Scientist: The target is a DUF4760 domain-containing protein from Actinomycetes, possibly just one domain of it.

Target: MVLSLYAFIHSRRKDKRDLFLRMHEQLVSPDKQRGRRLIYDMAATGRSVDDLTADEYEAINNALAYLDVLGVYYNNRYIRREDVMEMWALPIVRLMQAARPFLEHRDENQGTPVWPRLRNLAEDAQRYLRHNDIPVRPVTSLRGPSNP

Starting antibody Fv, with heavy (H:) and light (L:) chains each numbered sequentially: VH: DVQLQESGPSLVKPSQTLSLTCSVTGDSVSKGKWSWIRKFPGNRLEYMGYVNKKGNAHYNPSLKSRISITRDTSKNQYYLDLNSVTTEDTATYYCANFDLDYWGQGTLVTVSA VL: DIVLTQSPATLSVTPGNSVSLSCRASQSVLNSLHWYQQKSHESPRLLIKAASTLESGIPSRFSGSGSGTDFTLSINSVETEDFGMYFCQQDLFYPVTFGGGTKLEIK

Predicted structure:
């Protein structure tokens, strides 16, 4: 029946939209924002990973780990890929650039590259930005005030 | 199969506008993004800008006030205009696709009185 | 703008020997670093894209490695046809920028 198919399709679209909203709320939560802010502060000041407190280290780790979870949902199309790219492509690329010392530290400790889904998501984000003519500018301040 | 060919004057006087044409074969100008690059004496390469699939141009900030990149999809061509040139604009000019894997042969433009 | 610093400026090598060319970026460009060869009177030719992916038709003696800020182009057993200029190029940040080049010449 056409009405039953319409209701099914509508419910599936609503579920993806609701899931994306829930993930976005977690991404912008105070804990995740603090982790990202610490990453940008490290990049701006040249602060060493070895100088992080356990609390700072955990905050950074949690922010990146949750972006890896976003990568899982993105890859499996549990959420709309375009919604992820529109909201997060630029922040993810900037964050990956700023987080290089932390990622290298984590890779060395684990013996293999950490967060492979986040890394794949970042590669798609780079392509998205180039395809859509969205410029990425070098970091020119001590803090990146426009980064989520 | 994509081929690009630059054409235009080889000599331009200071303060004039340098105008070049890139003719594209093997692909449609309207379906791609297309760049201009120049190589100065001394082997320094400078990316100048590009025109996107919608016909909108994006320029190197160093050239922003002097540069225009346009296209004509009916002729399958795109163009470079560089205003108010000086001798420092003497270079070999290349057209290329956006990903910079297809290049024209290059054309030397000398700016001299 | 992102500055790409290539070293050495000139590299003299006897054919048959192997060489490595360095490119350093002023900020991390992730893996968005590409390598070009340009011989006299020719246009640039793409060799390696995305730091390590060999372009179709390029001999396997060419390879690329690195990520972030430090990148290397390696030529295993240099041949006489390999002499010329080599440029790195980044396209993560706008505007696209090129390195200053390394001249590979016969010793």

Colleague: Every structure and binding outcome here is predicted rather than measured.

Scientist: The first candidate is H:Lys33→Ser/L:Ser28→Asn/L:Phe93→Tyr. H:Lys33 salt-bridges to the target's Asp133 and hydrogen-bonds to its Arg130 and His131 backbone. L:Ser28 grazes target Gln97 and Arg100, while L:Phe93 rests against Gln97 and Val136 through Pro138. Harmful or helpful?

Colleague: Very harmful, by prediction. No reliable docked structure emerges, so there are no new contacts to read, and no single swap can be blamed. The starting design remains the parent.

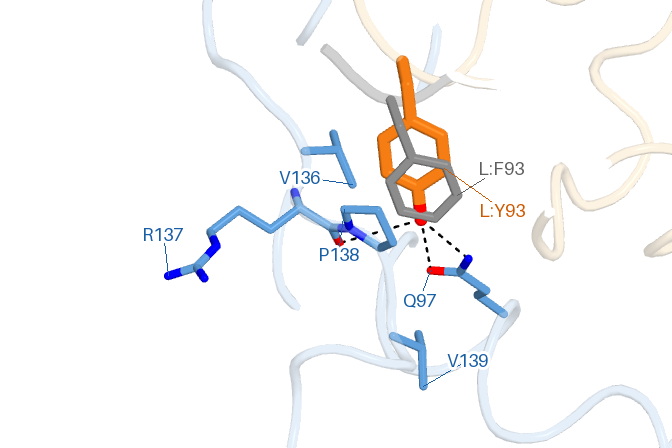
L:Phe93→Tyr beside target Gln97 and Val136 through Val139, with the old side chain gray, the new one orange and target residues blue. Only one of the repeated predictions is pictured each time, with dashes for its possible hydrogen bonds; the text goes by what most predictions agree on, which may be fewer bonds.

Scientist: Next is H:Asn52→Arg/L:Leu30→Ile/L:Tyr94→Trp. H:Asn52 hydrogen-bonds to target Asp133, L:Leu30 lies against Met96 and Gln126, and L:Tyr94 touches Pro135 and pairs backbones with Val136. Should I expect a boost?

Colleague: No, expect a steep decline. The complex cannot be modelled with confidence. Added bulk or altered branching may spoil the fit, but the swaps can't be separated.

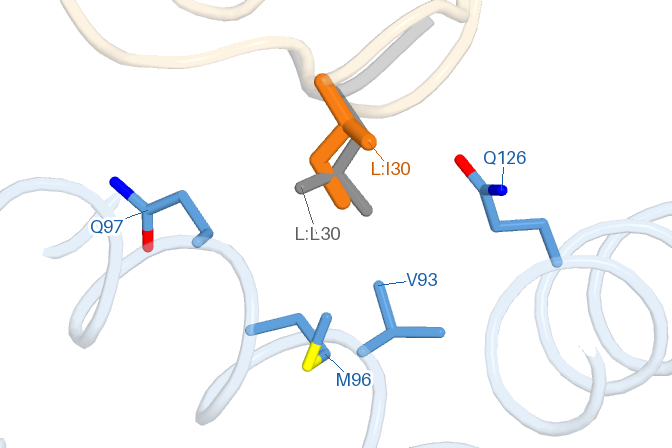
L:Leu30→Ile, laid onto the parent's pose, near target Val93, Met96, Gln97 and Gln126.

Scientist: L:Asn31 only brushes the target's Glu123 and Gln126. Does L:Asn31→Tyr make a weaker binder?

Colleague: Yes, much weaker in the prediction, with no dependable binding mode. Such light contact doesn't explain that, though there may be too little room for a large ring beside this helix.

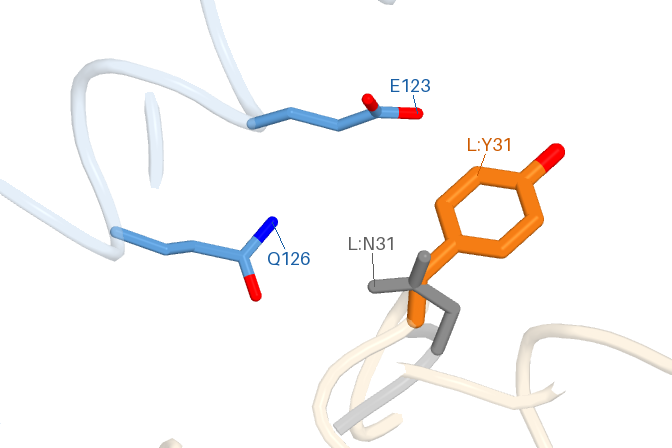
L:Asn31→Tyr near target Glu123 and Gln126.

Scientist: H:Lys33→His replaces the lysine that reaches target Asp133 and the Arg130 and His131 backbone. Might it bind more poorly?

Colleague: Yes, far poorer binding is expected, and the docking becomes uncertain. Perhaps a rigid ring cannot fit where a slender, flexible chain does.

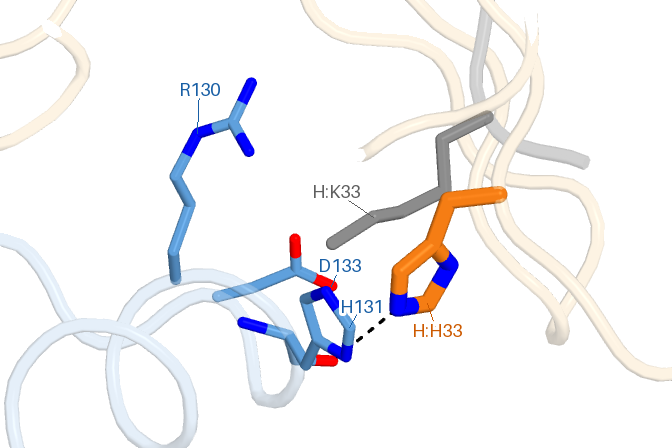
H:Lys33→His near target Arg130, His131 and Asp133.

Scientist: Consider H:Lys53→Leu/L:Tyr94→Ser. H:Lys53 skims target His131, and L:Tyr94 has its Pro135 contact and backbone bond to Val136. Would this be preferred over the parent?

Colleague: Yes, it is predicted to bind better and becomes the parent. H:Leu53 still skims His131, and L:Ser94 keeps both interactions, so the contacts don't explain the gain. The tyrosine ring does appear dispensable, which makes sense for a hydrogen bond made through the main chain.

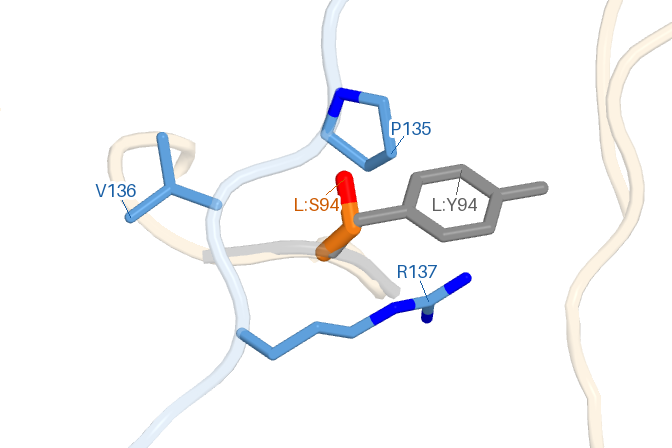
L:Tyr94→Ser beside target Pro135, Val136 and Arg137.

Scientist: In H:Lys33→Tyr/H:His58→Phe, the lysine now leans on target His131 besides making its polar bonds, and H:His58 sits against Asp133. Would this disrupt binding?

Colleague: Yes, severely, according to the prediction, which finds no trustworthy arrangement. I suspect the ring at H:33, given the histidine result, although this pair doesn't isolate it.

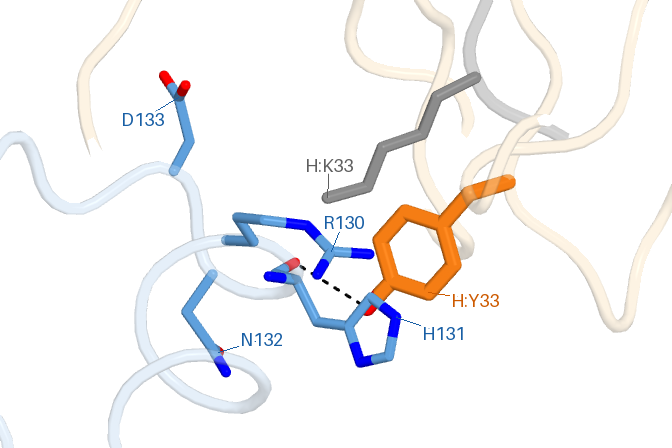
H:Lys33→Tyr near target Arg130 through Asp133.

Scientist: Then L:Leu30→Tyr/L:Asn31→Arg/L:Ser94→Pro. In this parent, L:Leu30 contacts target Met96, Gln97 and Gln126, L:Asn31 hydrogen-bonds to Glu123, and L:Ser94 holds Pro135 and Val136. Is that harmful or helpful?

Colleague: Strongly harmful in the model, and the antibody shifts position. L:Tyr30 meets Arg119 and Glu123, and L:Arg31 salt-bridges to Glu123. But L:Pro94 loses hold of the target, H:Lys33 loses its Arg130 bond, and L:Ile2 and L:Gln27 leave Pro138. Proline has no backbone NH to donate, which may contribute to losing the Val136 pairing.

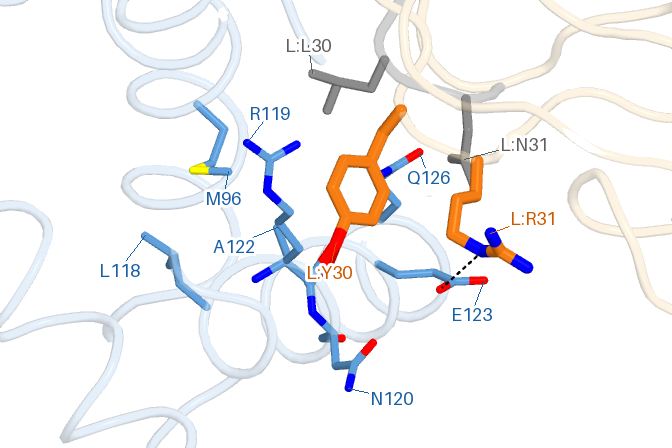
L:Leu30→Tyr/L:Asn31→Arg among target Met96, Arg119, Glu123 and Gln126.

Scientist: Now H:His58→Phe/L:Glu55→Ala/L:Asp91→Thr. H:His58 adjoins target Asp133, L:Glu55 has no stable contact, and L:Asp91 touches and salt-bridges to Arg130. Should I expect stronger binding?

Colleague: Yes, a boost is predicted, and this is the new parent. H:Phe58 stays against Asp133, L:Ala55 remains uninvolved, and L:Thr91 touches Arg130 without the salt bridge. H:Phe98 takes over from H:Lys33 in hydrogen-bonding to Arg130, using its backbone. L:Leu30 gains target Val93, while L:Leu92 leaves Gln126. The salt bridge seems optional, but no swap earns individual credit.

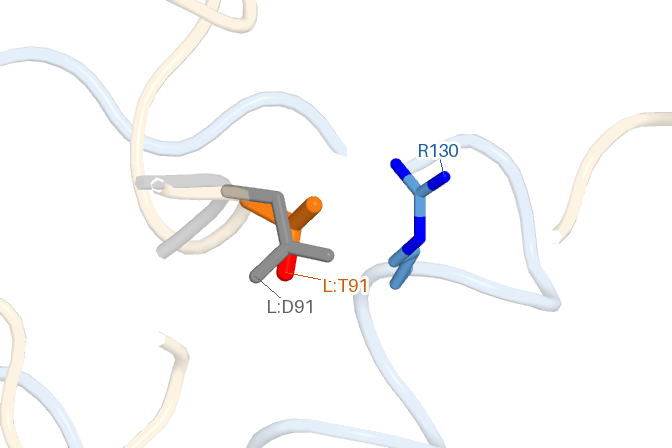
L:Asp91→Thr beside target Arg130.

Scientist: H:Ser30 makes no lasting contact with the target. Does H:Ser30→Ala weaken binding?

Colleague: No, predicted binding is about the same, so the parent stays. Alanine makes no contact either, which probably explains the tolerance. A distant hydrogen bond appears between L:Thr69 and target Arg100, without evident benefit.

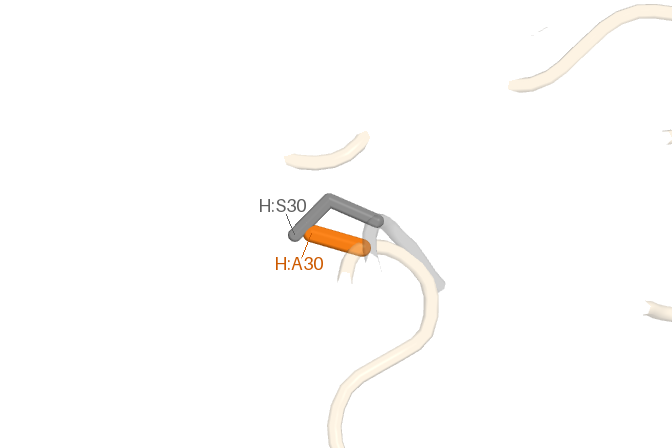
H:Ser30→Ala, with no target residue close enough to draw.

Scientist: L:Leu92 rests on the target's Val93. Might L:Leu92→Phe bind more poorly?

Colleague: No, binding should be similar by prediction, and leucine is retained. The ring also reaches Gln97, Gln126 and Val136. However, L:Gln27 leaves Pro138, and the Arg130 hydrogen bond passes back from H:Phe98 to H:Lys33. There seems to be room for a larger hydrophobe, with gains and losses cancelling.

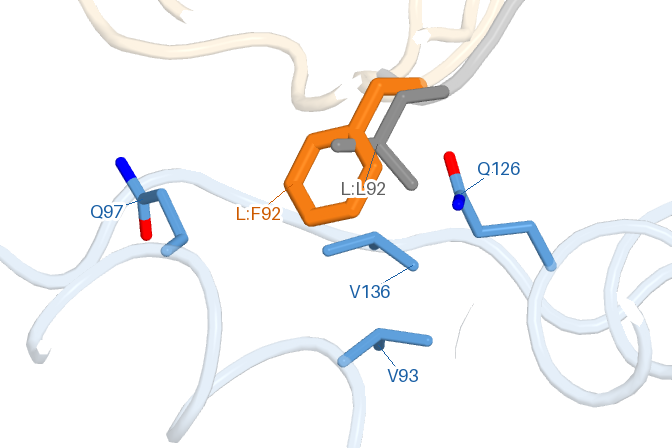
L:Leu92→Phe among target Val93, Gln97, Gln126 and Val136.

Scientist: Take H:Phe98→Tyr/L:Ser94→Arg. H:Phe98 lies against target Arg130 and bonds to it through its backbone, while L:Ser94 engages Pro135 and Val136. Would this beat the parent?

Colleague: No, the parent is predicted to bind far better. H:Tyr98 hydrogen-bonds to the Arg130 backbone but no longer lies against that residue. L:Arg94 keeps Pro135 and bonds to the Asp133 backbone, but drops the Val136 pairing. H:Lys33 and H:Asp99 gain polar links to Arg130, while L:Ile2 leaves Pro138 and L:Leu92 leaves target Val93. The new polar contacts apparently can't repay the lost packing and backbone pairing.

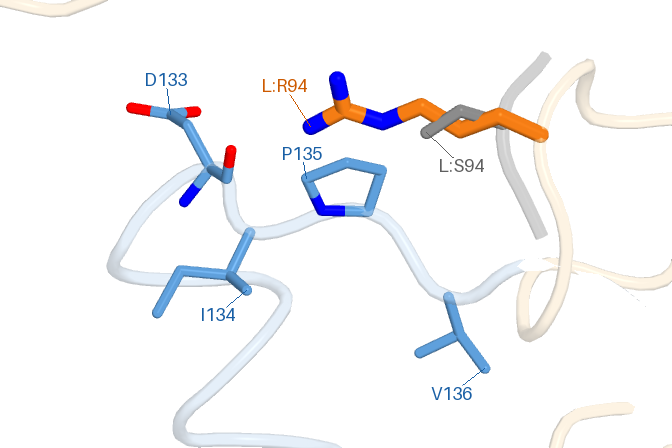
L:Ser94→Arg beside target Asp133 through Val136.

Scientist: H:Lys33 currently bonds to the target's His131 backbone and salt-bridges to Asp133. Would H:Lys33→Ser alone disrupt binding?

Colleague: No, modelled binding looks about the same, and the parent stays. Serine makes no sustained contact. Elsewhere, L:Ser28 replaces L:Gln27 in bonding to Gln97, and L:Thr69 bonds to Arg100. In this parent the charge seems dispensable, so the earlier trouble with histidine and tyrosine may reflect shape.

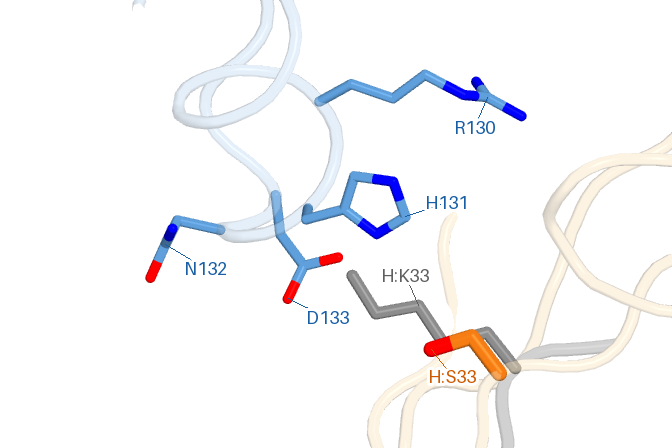
H:Lys33→Ser near target Arg130 through Asp133.

Scientist: Next comes H:Tyr50→Trp/H:Phe58→Asp/L:Ser28→Val. Both heavy-chain rings flank target Asp133, with H:Tyr50 hydrogen-bonding to it, and L:Ser28 touches Gln97. Harmful or helpful?

Colleague: The prediction is very harmful. H:Trp50 touches Asp133 without the hydrogen bond, H:Asp58 disengages, and H:Asn52 stops nestling against Asp133. L:Val28 keeps touching Gln97 and takes over bonding to it from L:Gln27, while L:Ser94 loses its Val136 pairing. Removing a hydroxyl donor and placing an acid near Asp133 plausibly both hurt, though neither is isolated.

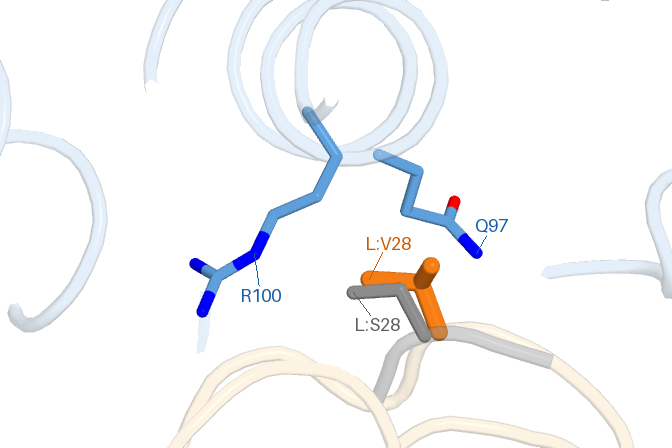
L:Ser28→Val near target Gln97 and Arg100.

Scientist: L:Phe93 spans the target's Gln97, Val136, Arg137 and Pro138. Should I expect L:Phe93→Val to boost binding?

Colleague: Yes, the prediction improves, making this the parent. Valine gives up Gln97 but keeps Val136 through Pro138. L:Ser28 gains a backbone bond to Gln97, and H:Lys33 and L:Thr91 bond to Arg130. H:Phe98 and L:Gln27 lose their bonds to Arg130 and Gln97 respectively, and L:Ile2 leaves Pro138. A compact hydrophobe may cover this target loop adequately while letting its neighbors settle more favorably.

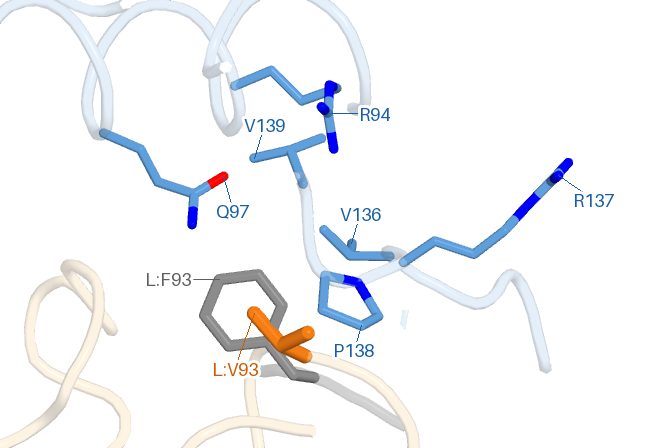
L:Phe93→Val near target Gln97 and Val136 through Val139.

Scientist: L:Ser28 now touches target Gln97 and bonds to it through the backbone. Does L:Ser28→Lys make a weaker binder?

Colleague: Yes, it is predicted to be much weaker, with no convincing complex. A long, positive side chain may be crowded here or repelled by the target's nearby Arg100.

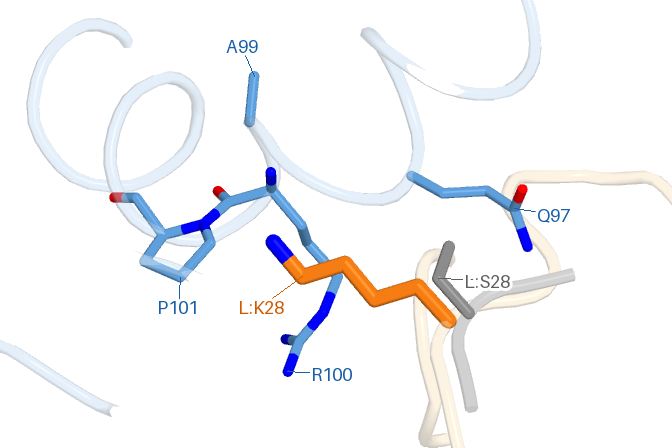
L:Ser28→Lys, laid onto the parent's pose, near target Gln97, Ala99, Arg100 and Pro101.

Scientist: In L:Ser28→Ala/L:Ser32→Gln/L:Val96→Ile, L:Ser28 has that same hold on target Gln97, L:Ser32 hydrogen-bonds to Gln126, and L:Val96 just reaches Arg130. Might this bind more poorly?

Colleague: Yes, poorer binding is expected. L:Ala28 and L:Gln32 preserve their predecessors' contacts, L:Ile96 makes none consistently, and L:Ser94 gains a touch on Pro135. But L:Leu30 leaves target Val93, L:Asn31 loses a bond to Gln126, and L:Thr91 loses its bond to Arg130. The larger side chains may nudge their neighbors out of place.

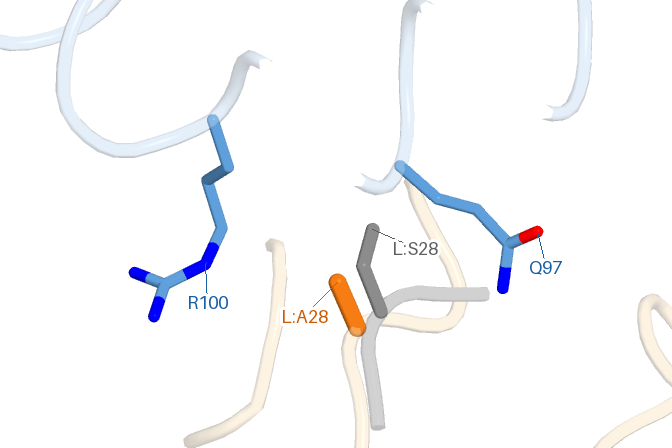
L:Ser28→Ala near target Gln97 and Arg100.

Scientist: L:Thr91 lies against target Arg130 and bonds to it through the backbone. Would L:Thr91→Asp be preferred over the parent?

Colleague: No, neither is predicted to bind appreciably better, so threonine stays. Aspartate keeps those contacts and restores the salt bridge. H:Asp99 also pairs with Arg130 and H:Lys33 touches His131, but L:Leu30 leaves target Val93. The cost of stripping water from charged groups may offset their attraction.

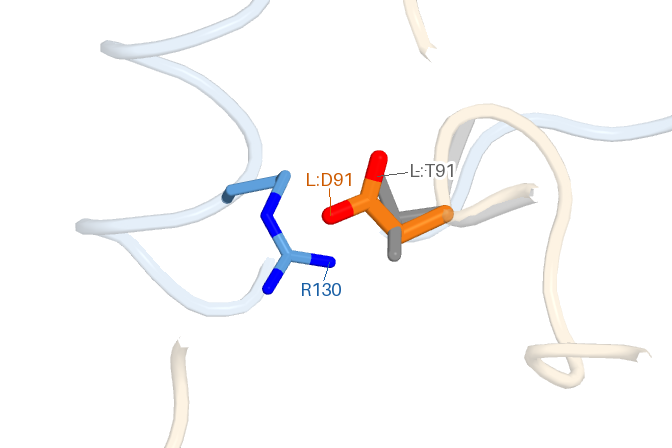
L:Thr91→Asp beside target Arg130.

Scientist: Which design comes out best overall?

Colleague: The one carrying H:Lys53→Leu/H:His58→Phe/L:Glu55→Ala/L:Asp91→Thr/L:Phe93→Val/L:Tyr94→Ser. It is predicted to bind far better than the start, with a confidently modelled interface.

Final sequences: VH: DVQLQESGPSLVKPSQTLSLTCSVTGDSVSKGKWSWIRKFPGNRLEYMGYVNLKGNAFYNPSLKSRISITRDTSKNQYYLDLNSVTTEDTATYYCANFDLDYWGQGTLVTVSA VL: DIVLTQSPATLSVTPGNSVSLSCRASQSVLNSLHWYQQKSHESPRLLIKAASTLASGIPSRFSGSGSGTDFTLSINSVETEDFGMYFCQQTLVSPVTFGGGTKLEIK

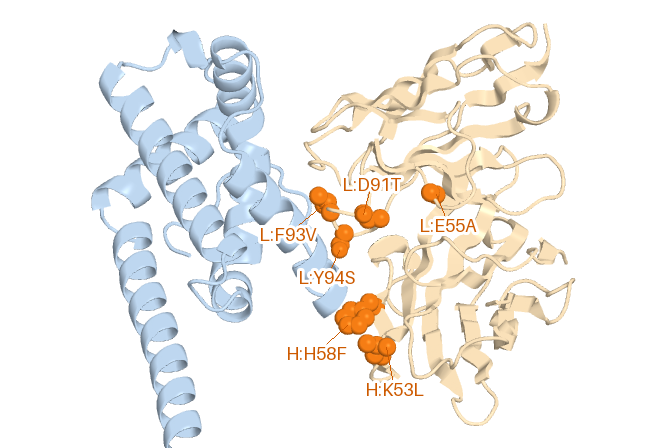
The whole final complex, with the target pale blue, the binder pale orange and side chains that differ from the start as orange spheres.

Scientist: What does this target want from a binder?

Colleague: Along its loop, the predictions favor hydrogen-bond donors at H:50 and H:52 for Asp133, with phenylalanine alongside at H:58. They favor compact, hydrophobic valine at L:93 against Val136 through Pro138, and serine at L:94 pairing backbones with Val136. L:Gln27 holds Val139.

On the target's helices, they favor leucines at L:30 and L:92 over Val93, Gln97 and Gln126, small L:Ser28 at Gln97, and small polar residues at L:31 and L:32 for Gln126. Arg130 sits against H:Phe98 and either threonine or aspartate at L:91. Lysine suits H:33, though serine is tolerated in a later parent.

They argue against rings at H:33, tyrosine at L:31 and lysine at L:28. Less certainly, since these come in combinations, they disfavor an acid at H:58 and proline or arginine at L:94. Overall, fit and backbone hydrogen bonds appear to matter more than extra salt bridges.